# Fitting a Minibinder to an Actinomycete Glutathione S-Transferase Domain Protein

A proline in a proline-rich loop is the landmark of this site on a glutathione S-transferase domain-containing protein from Actinomycetes. The structures and binding effects described here are computed, and none of the binders has been made or assayed.

Target sequence: MILHFCPRADWEAALETGTYRAPSLDTQGFIHCSTPAQVAIPANVLVRGRTDILLLILDEEKLPEPIVWEDGDPPDPGGMQFPHLYAPIPVAAVTATREWLPEPDGSFREPTDLPA

Starting 66-residue minibinder: QVELLIKLAKEIAIRYKEQGISYEEALERLEEIAEEEGFSPEEEEQLKQYFYFLAQYGEFDFLKNQ

This is the structural model for those sequences.
Amino acid sequence: MILHFCPRADWEAALETGTYRAPSLDTQGFIHCSTPAQVAIPANVLVRGRTDILLLILDEEKLPEPIVWEDGDPPDPGGMQFPHLYAPIPVAAVTATREWLPEPDGSFREPTDLPA
Amino acid sequence: QVELLIKLAKEIAIRYKEQGISYEEALERLEEIAEEEGFSPEEEEQLKQYFYFLAQYGEFDFLKNQ
Repeated sequence: MILHFCPRADWEAALETGTYRAPSLDTQGFIHCSTPAQVAIPANVLVRGRTDILLLILDEEKLPEPIVWEDGDPPDPGGMQFPHLYAPIPVAAVTATREWLPEPDGSFREPTDLPA
Repeated sequence: QVELLIKLAKEIAIRYKEQGISYEEALERLEEIAEEEGFSPEEEEQLKQYFYFLAQYGEFDFLKNQ
């Protein structure tokens, strides 16, 4: 399962245009994605404590490019690879969205009960 | 404490991505910071993880519009 998190406002803007673009697509050439097991790690660094975060659940078959599993830069010392998407995300490729709220201390936990 | 870890990791991530310090030098700086601050092993590991993700994303104000 491939996930991307973003502010609700960015998803709402994507609904108007039909396509979601993360800033990294322009600055790095790809969108950062995560598995459910990975997704809390970057969220706790980048969006800790925010209450406006959505998880986008992606249908890989509807993406305009395949998911590339590769190292980040710098690479993770444990050799963990991350799913990167070298294209914008069509709204039609998002099978579901989920509100993702932090715990009272501001930390995000691994999401559960995601639609299959 | 988490805010301090992220702030310190961000300083090194900026040096890595913008000033071109080596990955090895970045790790040495993070380890020196952990010692100077008296961080536990768990806090040092968290500091390094924050560095990896801040540097990988390259966007220190992540989720700002465009």

That proline, target P74, meets binder Y16, Y23, F51 and A55. Binder helix 3 also lies against target I41, P42, V45 and L46, and the following binder loop reaches target F5 and V47. Each mutant is compared with the baseline, the best design so far.

## 1. Y57F

Predicted affinity decreases with Y57F in helix 3. The tyrosine rests against target H32, P42 and L46, whereas the mutant cannot be placed reliably. The contacts do not explain why removing the hydroxyl matters.

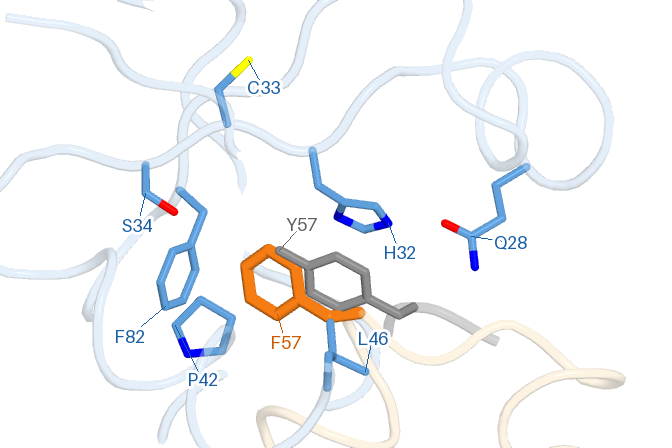
Y57F, with the old side chain gray, the new one orange, and target residues including H32, P42 and L46 blue. Here and below, any dashes link polar atoms that lie close in one sampled model; only those that persist from model to model count as bonds in the text.

## 2. Y23W, Y50T, L54M, E59D

The calculation disfavors Y23W, Y50T, L54M and E59D together. In the baseline, Y23 touches target P74, Y50 and L54 cover target V45, and E59 grazes the site. The mutant has no dependable pose, so the cause is unclear.

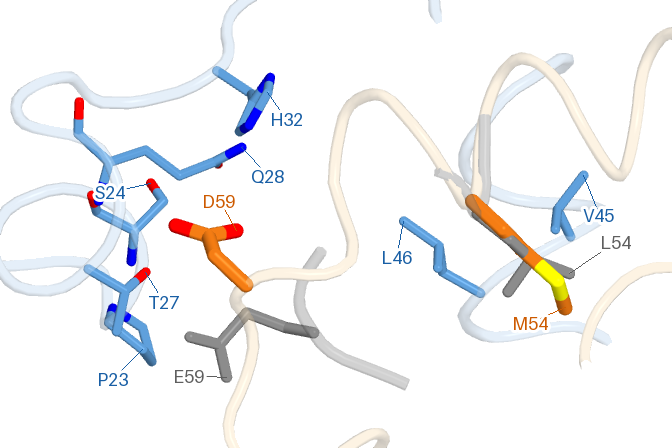
E59D and L54M overlaid on the baseline pose, near target P23, V45 and L46.

## 3. Q49F, Y52L, L54K, G58T

Computed binding goes down with Q49F, Y52L, L54K and G58T. Binder Q49, Y52 and L54 originally meet target I41, P77 and V45, respectively. A lysine beside valine may be costly, but the new binding geometry is uncertain.

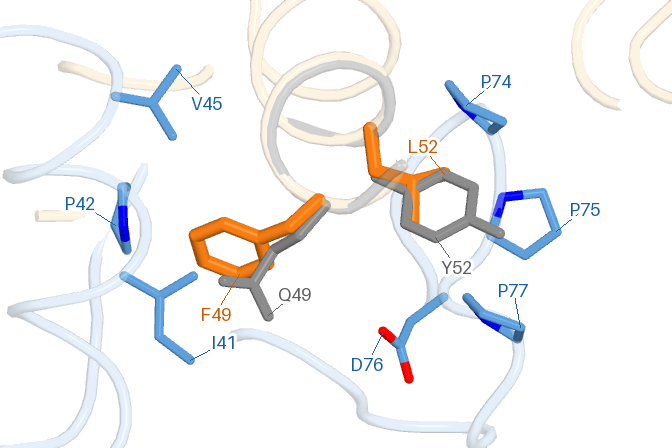
Y52L and Q49F overlaid on the baseline pose, near target I41 and P77.

## 4. L54A

L54A leaves predicted affinity about the same and is not kept. Alanine hardly reaches target V45, but binder K10 now packs there and hydrogen-bonds to its backbone, perhaps compensating for the missing leucine.

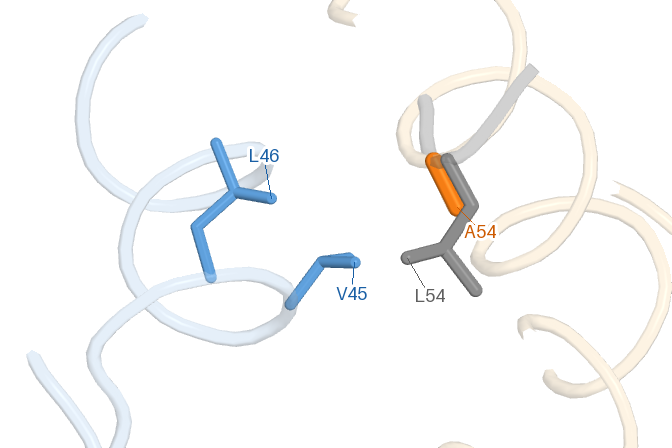
L54A beside target V45 and L46.

## 5. F53I, E59V, L63E

F53I, E59V and L63E bring a large predicted gain. In helix 3, I53 keeps target I41 and P42 while trading F82 for V45 and L46, suggesting that a branched aliphatic group suits this nonpolar helix. Loop residues V59 and E63 make no lasting contact, and binder K17 gains a hydrogen bond to the target D73 backbone. All three substitutions enter the baseline, their separate contributions unknown.

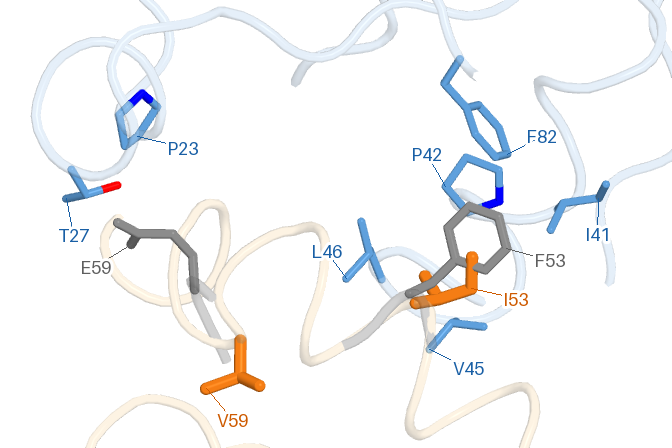
F53I and E59V with target P23, I41, P42, V45 and L46.

## 6. I53V, L54V, D61K, F62Y

Combining I53V, L54V, D61K and F62Y gives a predicted loss. V53 no longer reaches target I41 or L46, and V54 only brushes V45. In the binder loop, K61 leaves target P23, and Y62 leaves F5, P7, L46 and V47. Reduced nonpolar packing is a likely cause.

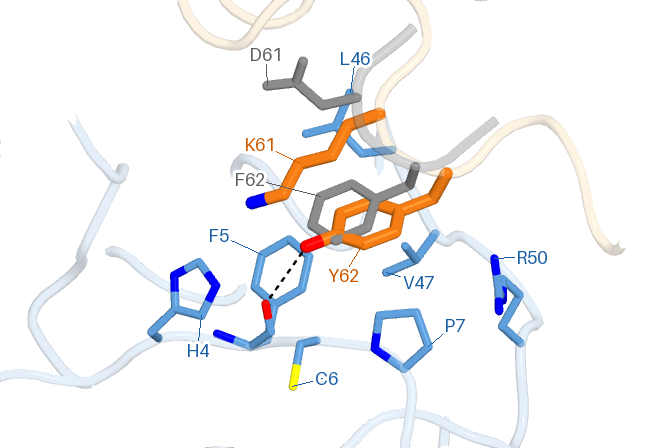
F62Y and D61K with target F5, P7, L46 and V47.

## 7. F51I

F51I alone is disfavored by the calculation. Isoleucine loses the ring's contact with target P74, and binder Y16 loses its hydrogen bond to target D73. Aromatic faces pack well against proline, which may explain the preference.

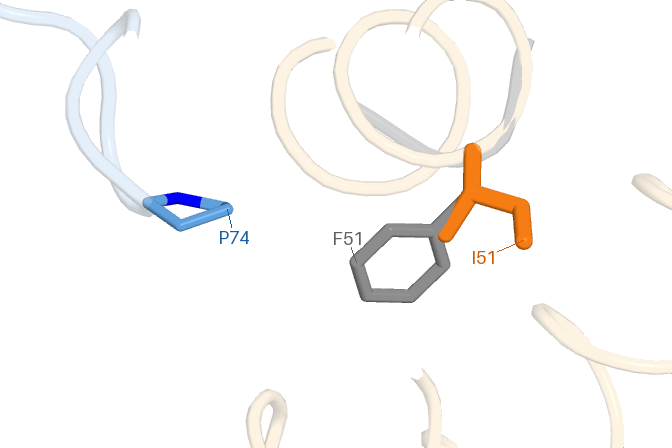
F51I beside target P74.

## 8. Y23F, Y50M, F51W, Y57F

With Y23F, Y50M, F51W and Y57F, predicted affinity increases greatly, and all four are carried forward. F23 and W51 stay on target P74, now joined by binder Y52, while M50 stays on target V45. F57 keeps the tyrosine's partners, adds target F82, and hydrogen-bonds through its own backbone to target H32. Because Y57F alone is disfavored in the starting design, its effect may depend on its neighbors, or the other substitutions may outweigh it.

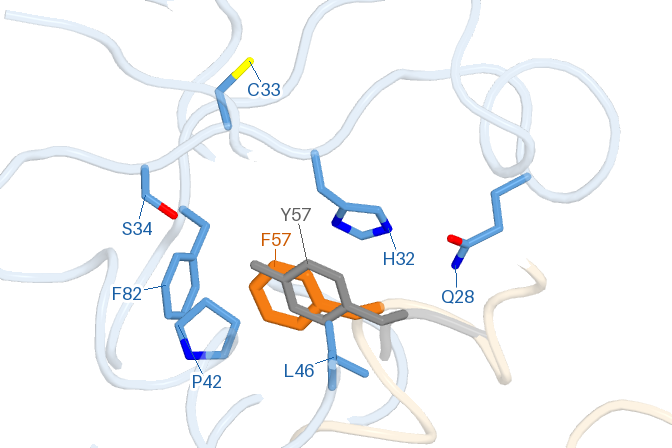
Y57F among target H32, P42, L46 and F82.

## 9. K17Q, Y52W, F57Y, F60S

Computed binding goes down sharply with K17Q, Y52W, F57Y and F60S. Q17 loses the salt bridge from helix 1 to target D73, Y57 loses target F82 and the H32 hydrogen bond, and S60 leaves target L46. W52 spreads further over the proline-rich loop, apparently without making up the difference.

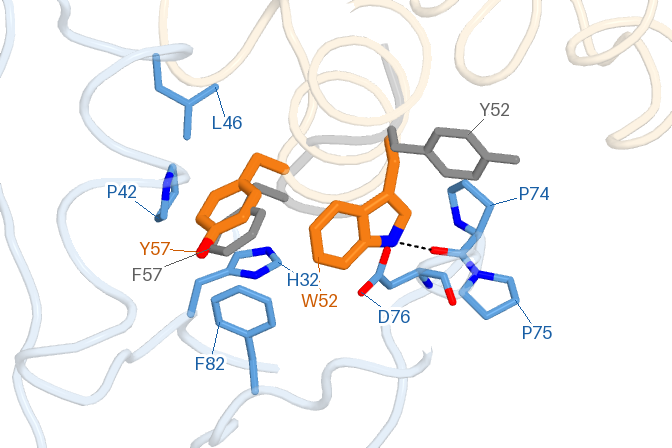
F57Y and Y52W with target H32, P74, P75 and F82.

## 10. G58N

The loop substitution G58N is about neutral in the calculation and is not adopted. Where glycine scarcely meets the target, asparagine touches S24 and hydrogen-bonds to T27. Binder F57 loses its hydrogen bond to target H32, possibly offsetting these additions.

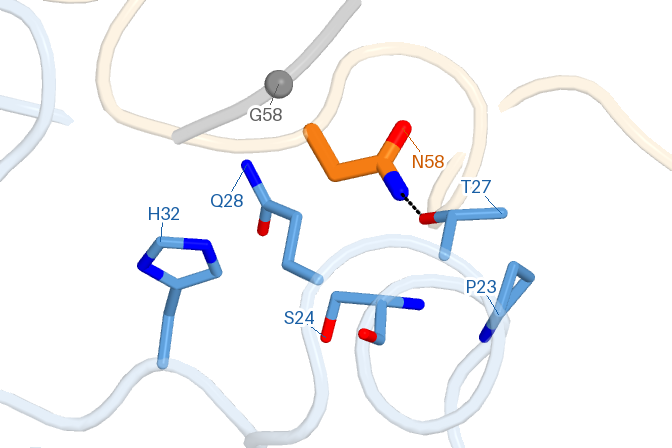
G58N near target S24, T27 and Q28.

## 11. Y52R, F57D, N65Y

A large predicted loss follows Y52R, F57D and N65Y. The rings that meet target P74 and P77, and H32, P42, L46 and F82, give way to charged groups; N65 has no stable contact to lose. Burying aspartate is plausibly expensive, though no reliable pose confirms this.

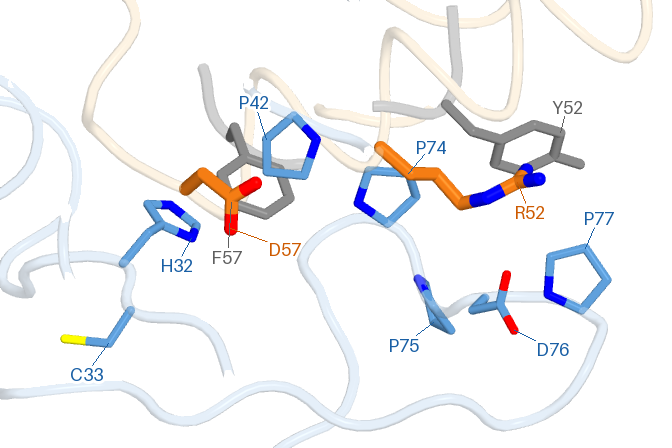
F57D and Y52R with target H32, P42, P74 and P77.

## 12. K17T, Q56I, F57I, D61Y

The calculation strongly disfavors K17T, Q56I, F57I and D61Y. These replace the lysine paired with target D73, the glutamine bonded to the target P74 backbone, and the ring against target H32. Any could matter, since the mutant's placement is unresolved.

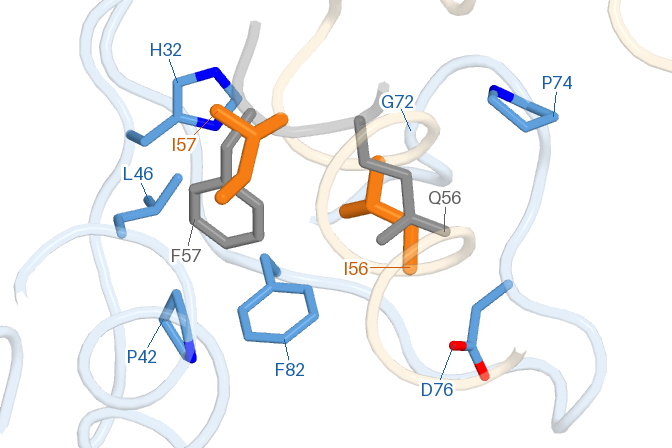
Q56I and F57I overlaid on the baseline pose, near target H32, G72 and P74.

## 13. F57Y, G58H, F60Y

Predicted affinity decreases for F57Y, G58H and F60Y. H58 settles against target Q28, but Y60 leaves target L46, and Y57 again gives up target F82 and the H32 hydrogen bond. The added hydroxyls may fit poorly in this arrangement.

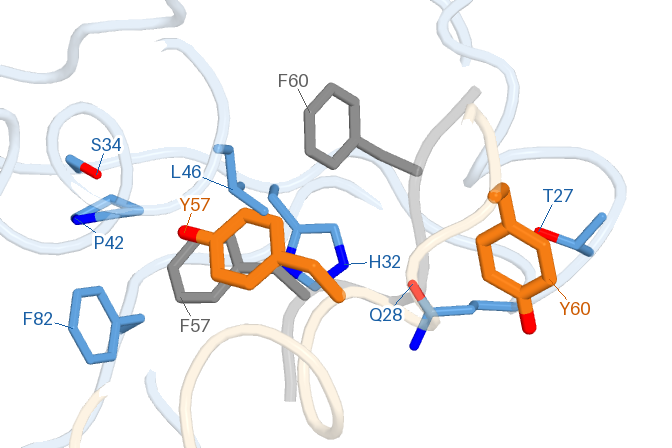
F57Y and F60Y with target H32, L46 and F82.

## 14. F23Y, Y52F, L54A, F57Y

F23Y, Y52F, L54A and F57Y produce a predicted loss. Y23 and F52 retain target P74, while A54 only skims V45 and Y57 loses F82. The recurrence casts suspicion on F57Y, although no mutant isolates it in this baseline.

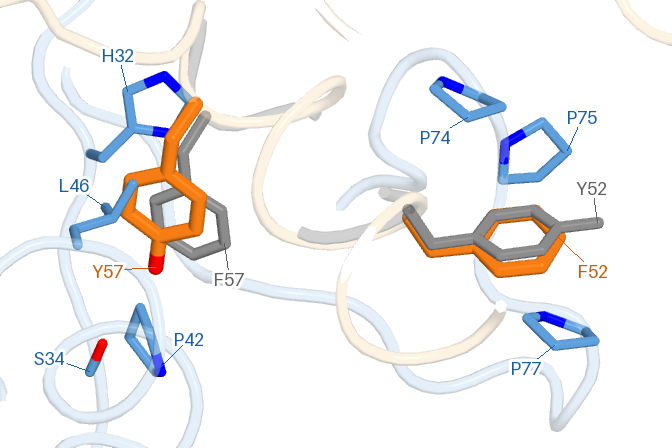
F57Y and Y52F with target H32, P42, P74 and P77.

## 15. I6M, M50I, I53R, L54Q

With I6M, M50I, I53R and L54Q, predicted affinity decreases steeply. R53 forms a salt bridge with target D76 but loses P42, and Q54 hydrogen-bonds to the target V45 backbone. Binder Y16 and W51 both leave target P74. The new polar bonds seem a poor exchange for nonpolar packing.

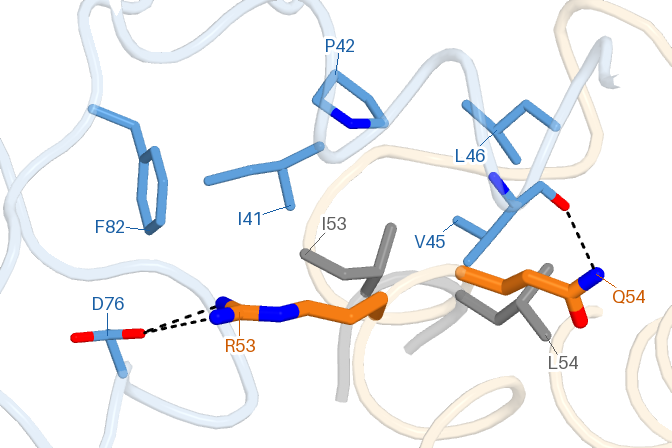
I53R and L54Q with target I41, P42, V45 and D76.

## 16. F23V

Computed binding goes up with F23V in helix 2, and this mutant becomes the baseline. Valine still touches target P74, and binder F62 adds target L46. The smaller side chain may ease crowding around the proline.

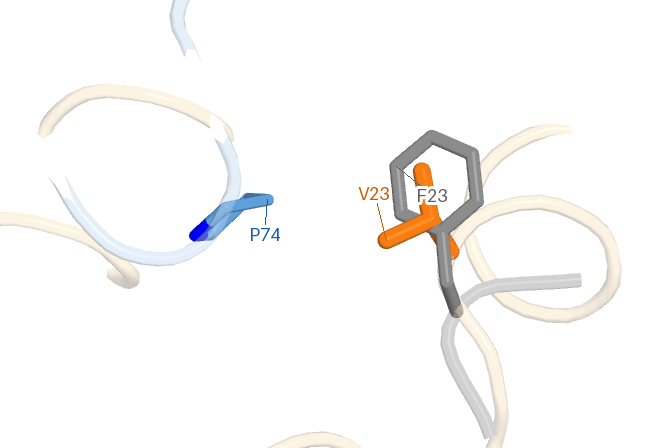
F23V beside target P74.

## 17. Y52F, I53W, L54M, F62I

Y52F, I53W, L54M and F62I cause a large predicted loss. F52 and M54 keep their predecessors' partners, but W53 trades target P42 for D76 and F82, and I62 abandons the patch around target F5. Binder V23 and W51 lose target P74, perhaps because the bulky W53 shifts the binder.

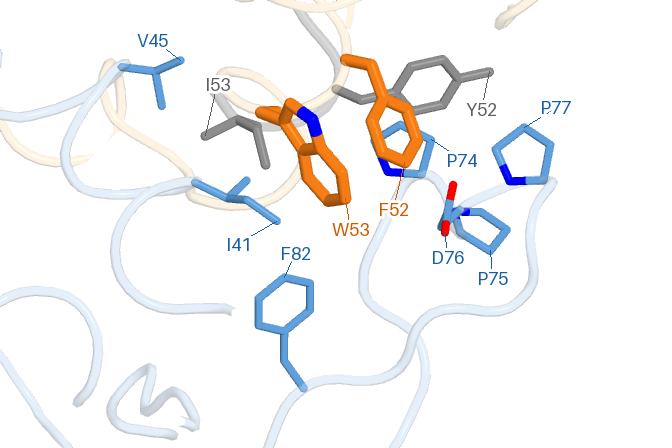
I53W and Y52F with target I41, V45, P74, D76 and F82.

## The final design and what the target favors

The best design is mutant 16, which has a confidently modelled interface and far better predicted binding than the start. It carries Y23V, Y50M, F51W, F53I, Y57F, E59V and L63E.

Final sequence: QVELLIKLAKEIAIRYKEQGISVEEALERLEEIAEEEGFSPEEEEQLKQMWYILAQFGVFDFEKNQ

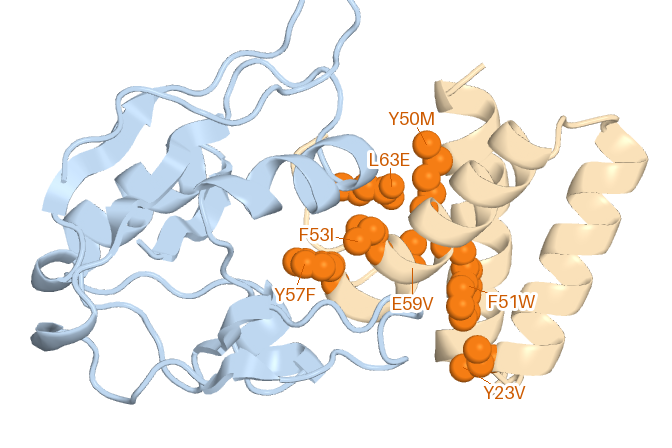
The final complex, with the target pale blue, the binder pale orange, and side chains changed from the start as orange spheres.

The predictions favor enclosing target P74 with aromatic residues at binder positions 16, 51 and 52 and compact ones at 23 and 55. Single substitutions support a ring at 51 and valine over phenylalanine at 23. Binder Y16 and Q56 add hydrogen bonds to target D73 and the P74 backbone.

Along the target's nonpolar helix, the favored combination is binder M50, I53, L54 and F57, although position 54 tolerates alanine in the starting design and phenylalanine at 57 is favored only alongside other substitutions. Binder F62 covers target F5, P7, L46 and V47.

The calculations argue against charge at 53 or 57, tryptophan at 53, and replacing K17 or F62, though all of this evidence comes from combined substitutions. Extra hydrogen bonds or salt bridges do not ensure a predicted gain, especially when packing on target P74 is lost.